# Side-chain choices for a minibinder against a hemerythrin-like protein

The target is a hemerythrin-like domain-containing protein from Burkholderiales, possibly just one domain of it. Its site is a mostly helical face mixing charged and nonpolar residues, bordered by a loop near the N-terminus.

Target sequence: MPNIPKWSHSLSVRNPRLDEQHIILIELSKELVELVARGPSTDEPIHRLLKEFSDYARRHDELEEGLLAANDCPTLAEHRRVHRAAEAELDRWMASASTESLDRKALVAYFQGWMEHHLTETDMPVSGYMHD

Starting 93-residue binder: SEEERRRQAEAVRLFAELARDPRFADGASPEQRDAFVEGWVRALEEEGPDAAEAYLRANPGSFHLYTRARGLIRFLRTGDADSYEALKLVRAQ

Here is the predicted structure of the unmutated complex.
């Protein structure tokens, strides 16, 4: 079965607002995988949930980048580039769903790793700049 | 069902408590928070979790209120407490 991580204290970036947003992104990922597992006859409900994930993630990324900027994070530009690339990948998934051409197995694999890569590769190295 | 009603009552109680928390006001006025909470709870109580979710999409008010309400919808639908318990843990710290 898909293994999307349960949020735990070890995933904290020590900012409760960002931690709550990560919890929601993990929940949305689980809902997406579960929806695909139900085998809907069209991609349309998957597209709706992808859009919800993408809209939430963009707002989350903006708030995160705002904190990094306010705290003078020296690698902010790199952090922003990583976010834009992830957002572009979500746009490609949404485009595939909107044309009924979604590779559902690949989508599940994408979300199984999404949050660990976001936290481990992107956030944890700069979590010292994420304080309010 | 009785389990669904219990989950709904718990979600309403928690949402109201979280909406009052000033740490997560995020620029919303008290009037904006009250109106959002009232509308979300009304949709939930009158029409159920699907209507409450539709309310969130139609009324994307303060991001923190959306976050809280969204986090409770999965608990309402499935009984899966993982996100709900994590939100409680984060709030306690």

All structures and effects on binding here are computed, not measured. Each variant is built on and compared with the template, meaning the best design so far, beginning with the starting binder.

## Helix 4 and the target's glutamates

The first variant changes G to M at position 61 and R to Y at position 70. The loop glycine has no steady contact, while the arginine, on binder helix 4, forms salt bridges with target E31 and E52. It ranks lower. No reliable complex emerges, but losing those bridges is a plausible cause.

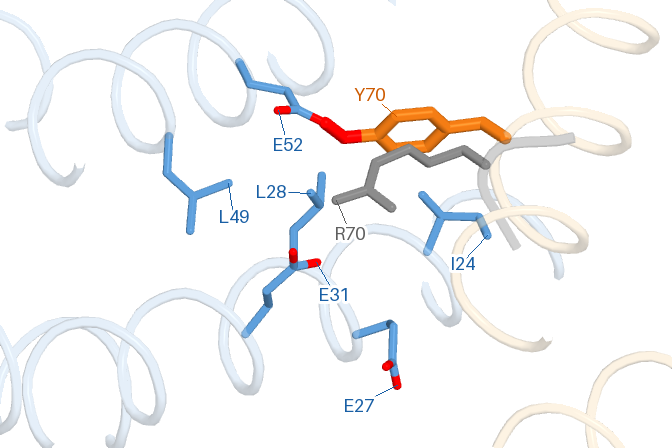
R to Y at position 70 near target E31 and E52, with the old side chain gray, the new one orange and target residues blue. Dashes in these pictures mark polar contacts in a single prediction; the text counts only contacts that most of the models share.

Next come R to K at position 74 and S to K at position 83. Both original residues touch target E27, and the arginine also pairs with E34. Predicted affinity decreases. With the binder's placement uncertain, contacts cannot say which lysine is responsible.

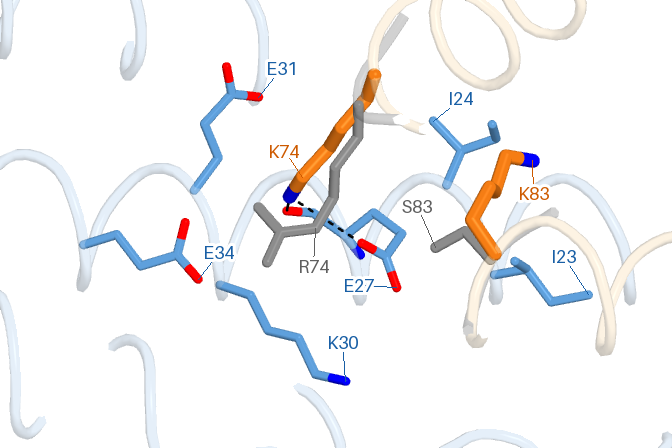
R to K at position 74 and S to K at position 83, near target E27 and E34.

R to Y at position 70 now comes alone, replacing the partner of target E31 and E52. The change is predicted to be harmful. It yields no dependable structure, but these carboxylates probably need a positive partner.

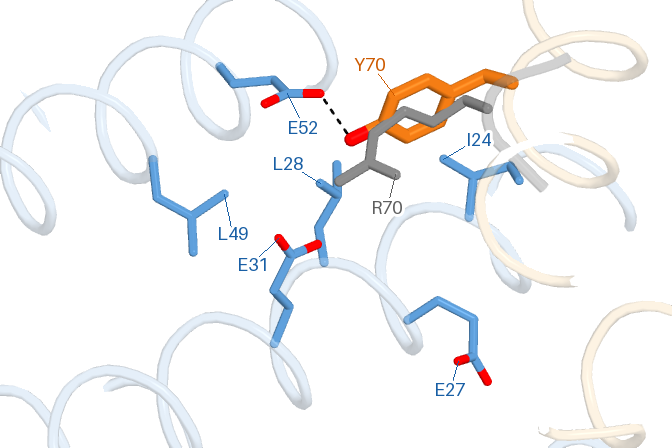
R to Y at position 70, beside target L28, E31 and E52.

R to M at position 70 replaces the same arginine, alongside L to F at position 89, where leucine grazes target W7. By the model, this variant is less likely to bind. Its placement is unresolved, though methionine's flexibility seems no substitute for charge.

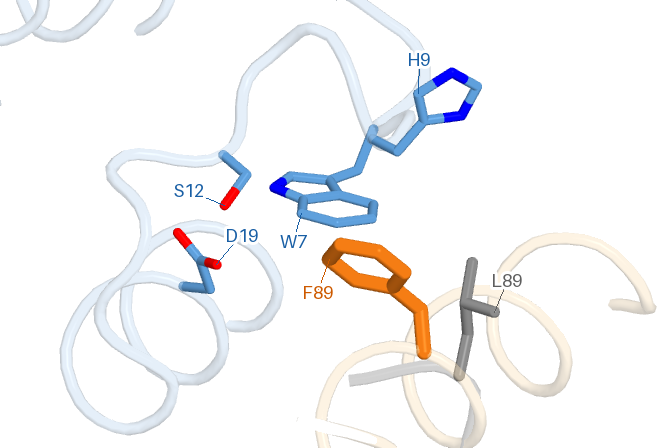
L to F at position 89, near target W7 and H9.

Another variant combines T to N at position 67 with A to Y at position 86. Threonine touches target E20 and I24 and hydrogen-bonds to Y56, while alanine, on binder helix 5, rests against target W7 and I23. It ranks far lower. No clear arrangement results; tyrosine may be too bulky, or asparagine too polar.

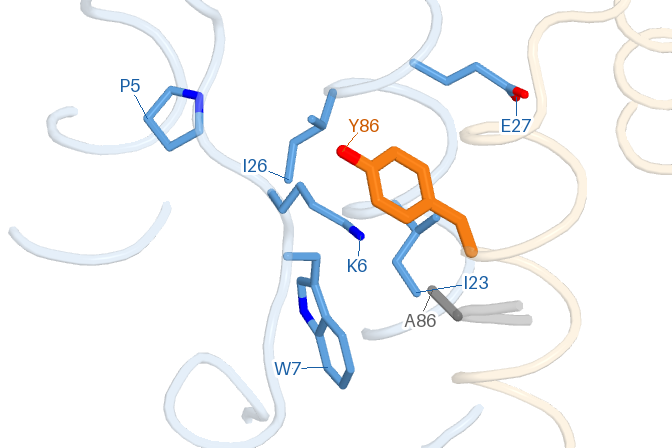
A to Y at position 86, near target W7 and I23.

R to E at position 70 reverses the charge facing target E31 and E52. Predicted affinity decreases sharply. The complex is uncertain, but repulsion among glutamates is the natural explanation.

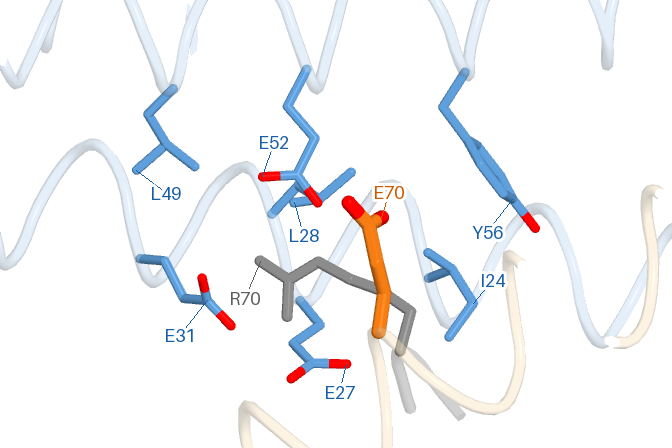
R to E at position 70, overlaid on the template complex near target E31 and E52.

R to E at position 70 then joins R to K at position 74, altering the partners of target E31, E52 and E34. This ranks much lower, with no trustworthy placement. The reversal alone could account for that.

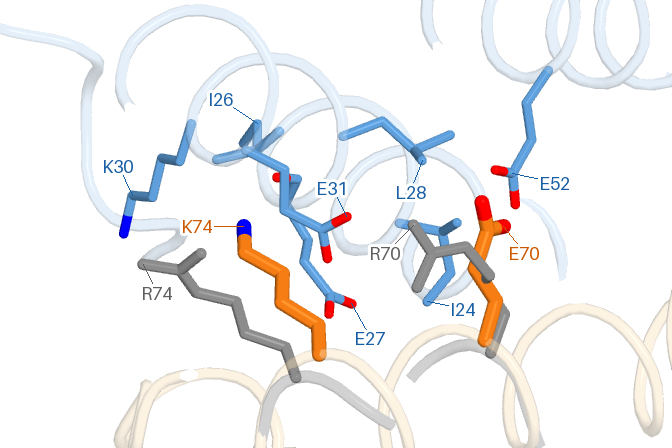
R to E at position 70 and R to K at position 74, overlaid on the template complex near target E27, E31 and E52.

F to Q at position 63 accompanies R to E at position 74. The phenylalanine lies against target Q21, Y56, R59 and L63, and the arginine pairs with E34. The model finds binding far less likely. It settles on no clear complex, but an acid near target E27 and E34 would probably be repelled.

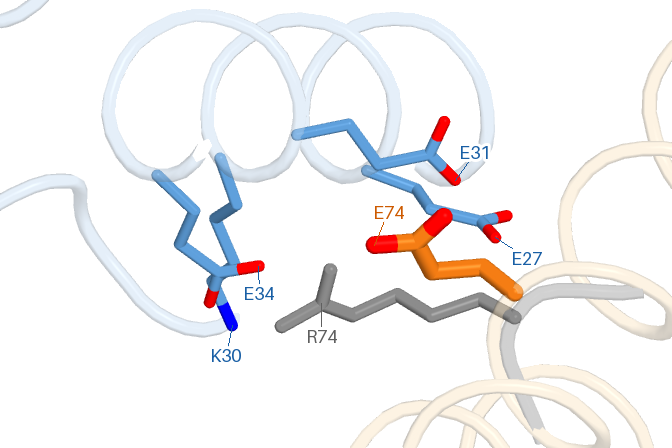
R to E at position 74, overlaid on the template complex near target E27 and E34.

## Helix 5 and the surface around target I23

R to W at position 57, which has no steady contact, comes with A to Y at position 86, which touches target W7 and I23. The pair is predicted to be very harmful. New contacts are unreliable, but both variants with this tyrosine fare badly, hinting at limited room.

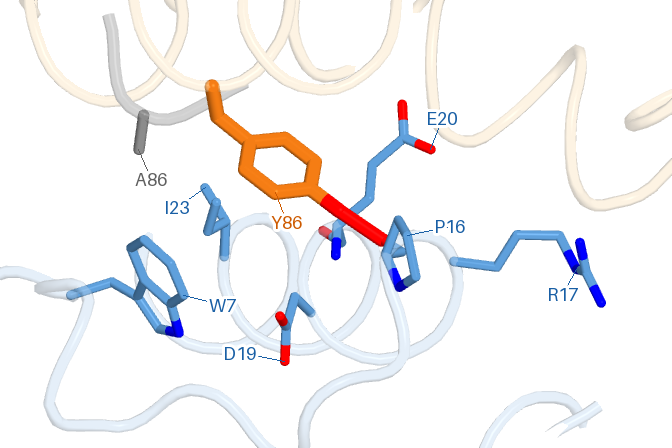
A to Y at position 86, with target W7, E20 and I23.

S to F at position 83 replaces a small polar residue touching target E27. Predicted affinity increases greatly, and this becomes the template. The ring reaches target I23 and I24 as well as E27, probably burying nonpolar surface that serine leaves uncovered. Elsewhere, binder H64 gains a hydrogen bond to target Y56, while binder Y66 loses one to target E52.

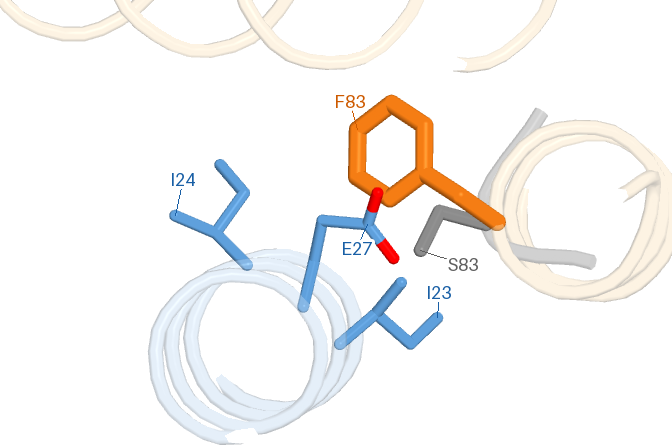
S to F at position 83, against target I23, I24 and E27.

The next changes are W to Y at position 40, without a steady contact, and L to F at position 87, touching target E20. The variant ranks far lower. Position 40 stays unengaged, and the phenylalanine adds target I23 and I24. However, binder H64 loses its hydrogen bond and binder V90 leaves target D19 and I23, so the ring may disturb the wider fit.

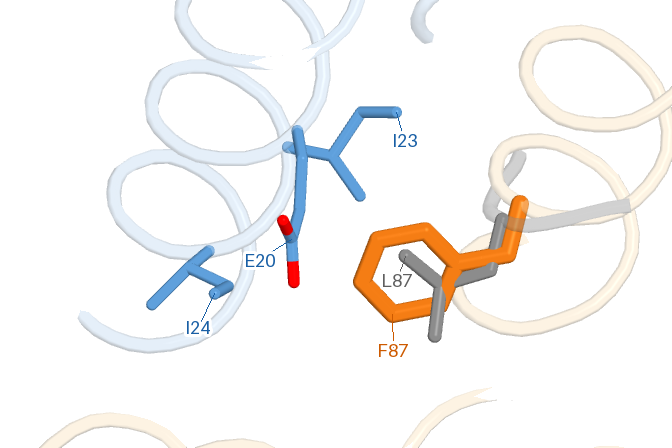
L to F at position 87, beside target E20, I23 and I24.

## Around target E20 and Y56, and the flanking contacts

R to E at position 23 is paired with H to M at position 64. The arginine brushes target R17; the histidine touches target Q21 and hydrogen-bonds to Y56. Predicted affinity decreases steeply. Glutamate still only skims R17, and methionine meets target E20 instead. The missing bond to Y56 may matter, despite a new salt bridge from binder D26 to target R59.

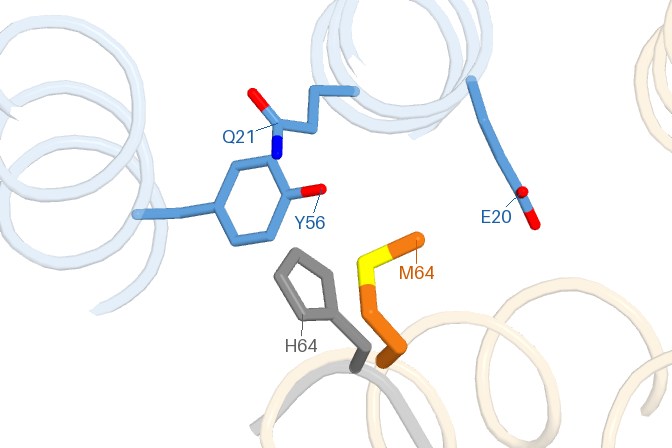
H to M at position 64, near target E20, Q21 and Y56.

R to Y at position 70 returns, with Q to I at position 93. The arginine bridges target E31 and E52, while the glutamine touches target H9 and hydrogen-bonds to D19. This ranks much lower and lacks a credible complex, again suggesting a need for the positive charge.

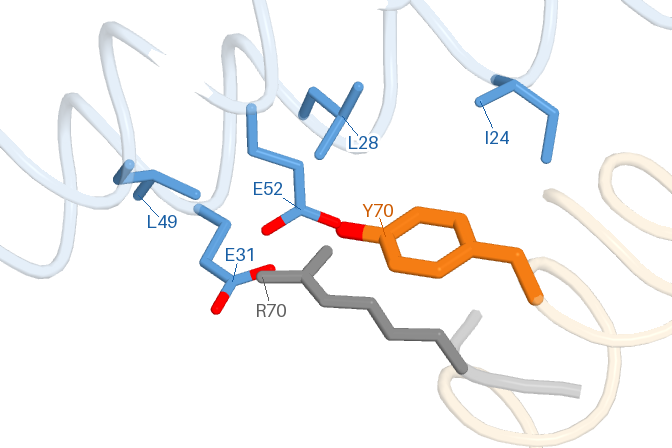
R to Y at position 70, among target E31, L49 and E52.

R to Q at position 33, with no steady contact, accompanies L to Y at position 87, against target E20. Binding is less likely, by the model. Glutamine stays unengaged and tyrosine keeps E20, but binder H64 loses target Y56. Despite some gains elsewhere, a ring at 87 again seems to shift the fit.

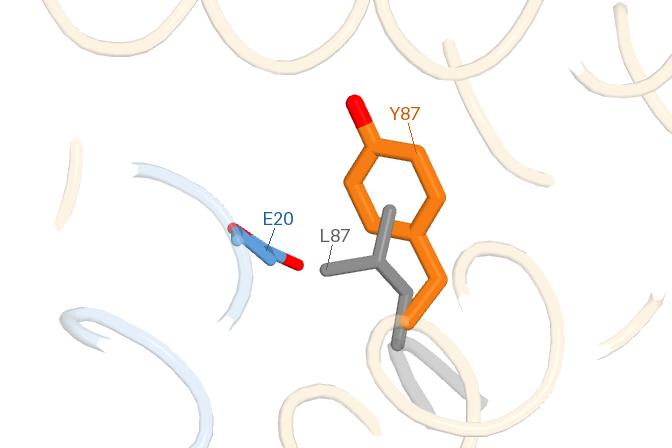
L to Y at position 87 beside target E20, with the old binder overlaid on the new complex.

F to Q at position 63 now comes with H to Q at position 64. The phenylalanine currently touches target D55, Y56 and R59, while histidine touches Q21 and hydrogen-bonds to Y56. The pair is predicted to be helpful, and both changes enter the template. Both glutamines lie against target Y56, with binder Q63 hydrogen-bonding to target R59 and binder Q64 to target E20 and Y56. Flexible amides plausibly suit this polar patch, though neither change is isolated.

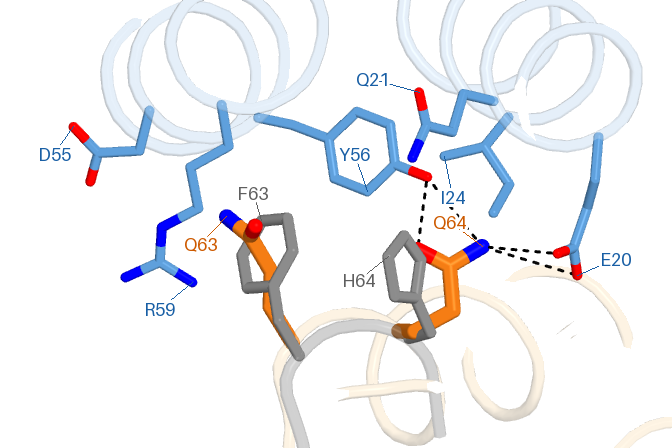
F to Q at position 63 and H to Q at position 64, near target E20, Y56 and R59.

## The target's N-terminal loop and the helix beside it

R to N at position 70 is combined with D to Y at position 82. Arginine pairs with target E31 and E52, and aspartate with target K6 and K30. The variant ranks far lower. Asparagine hydrogen-bonds to E31 only, while tyrosine lies against target K6 and W7 and bonds to the W7 backbone. These neutral contacts probably cannot replace the salt bridges.

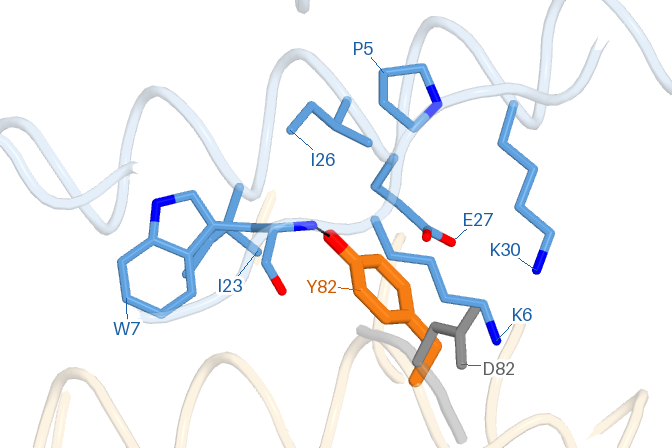
D to Y at position 82, near target K6, W7 and K30.

T to L at position 67 goes with L to F at position 89. Here threonine touches target I24 and Y56, and the original leucine touches target W7 and H9. Predicted affinity increases, and both changes carry forward. Binder L67 adds target L28, while binder F89 keeps the same partners. Fuller hydrophobic packing at 67 is a likely reason, though either change could contribute.

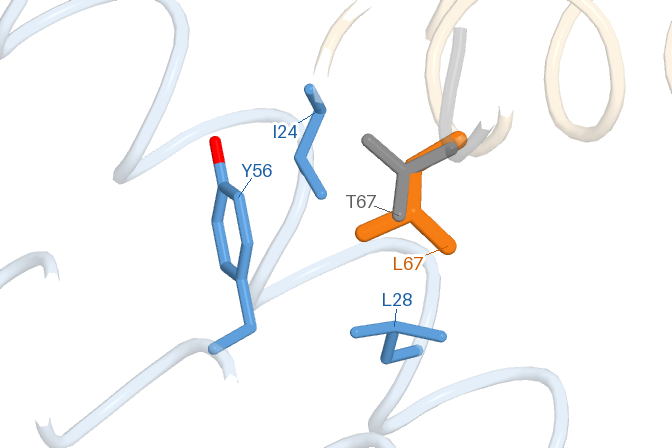
T to L at position 67, against target I24, L28 and Y56.

R to K at position 70 and F to I at position 89 alter the partners of target E31 and E52 and of target W7 and H9, respectively. Together they are predicted to be harmless, ranking about the same, and the template stays. Both replacements keep those contacts, suggesting that charge at 70 matters more than arginine's shape.

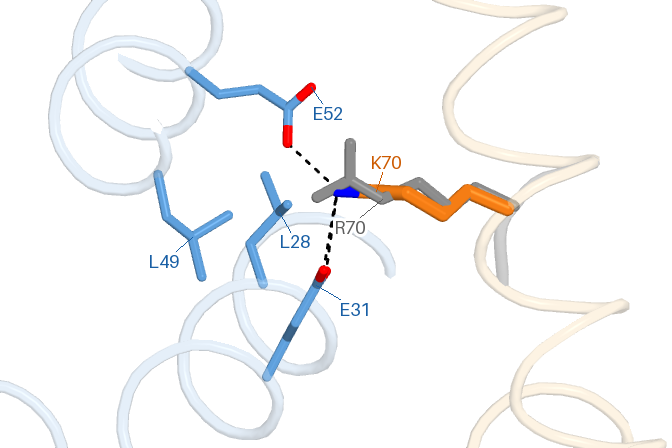
R to K at position 70, near target E31 and E52.

R to W at position 74 comes with F to I at position 83. Arginine bridges target E27 and E34 and touches E31; phenylalanine covers target I23, I24 and E27. This ranks lower. Tryptophan touches the same glutamates without salt bridges, and isoleucine misses I24. Either loss could explain the result.

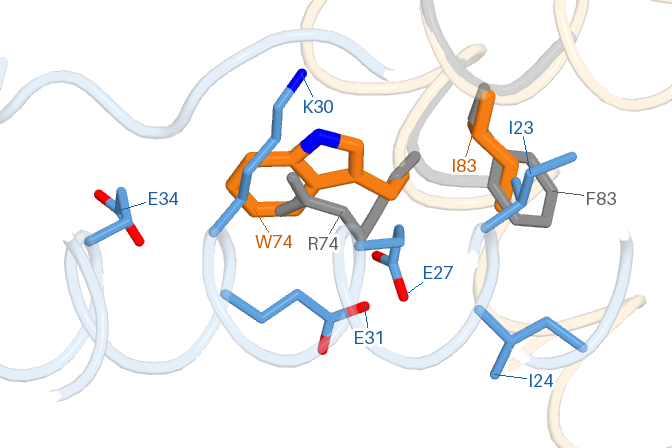
R to W at position 74 and F to I at position 83, near target I24, E27 and E34.

## The whole interface

The best design carries Q63, Q64, L67, F83 and F89, and ranks far higher than the start, with a confidently predicted interface.

Its sequence: SEEERRRQAEAVRLFAELARDPRFADGASPEQRDAFVEGWVRALEEEGPDAAEAYLRANPGSQQLYLRARGLIRFLRTGDADFYEALKFVRAQ

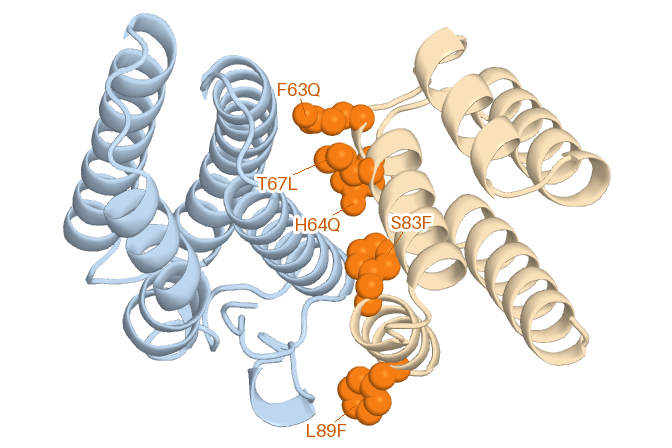
The final complex, with the target pale blue, the binder pale orange and side chains that differ from the start as orange spheres.

The predictions favor a nonpolar center, with binder F83 and L67 covering target I23, I24 and L28. Only F83 has its benefit isolated. Beside it, they favor glutamines at 63 and 64 that hydrogen-bond to target E20, Y56 and R59. Near target W7, alanine suits position 86, and either phenylalanine or isoleucine appears acceptable at 89.

They also favor complementary charges, most clearly arginine or lysine at 70 facing target E31 and E52. Paired changes tentatively support keeping binder R74 and D82 too. By the model, avoid a neutral or acidic residue at 70 and, less certainly, an acid at 74, methionine at 64, and aromatic rings at 86 or 87.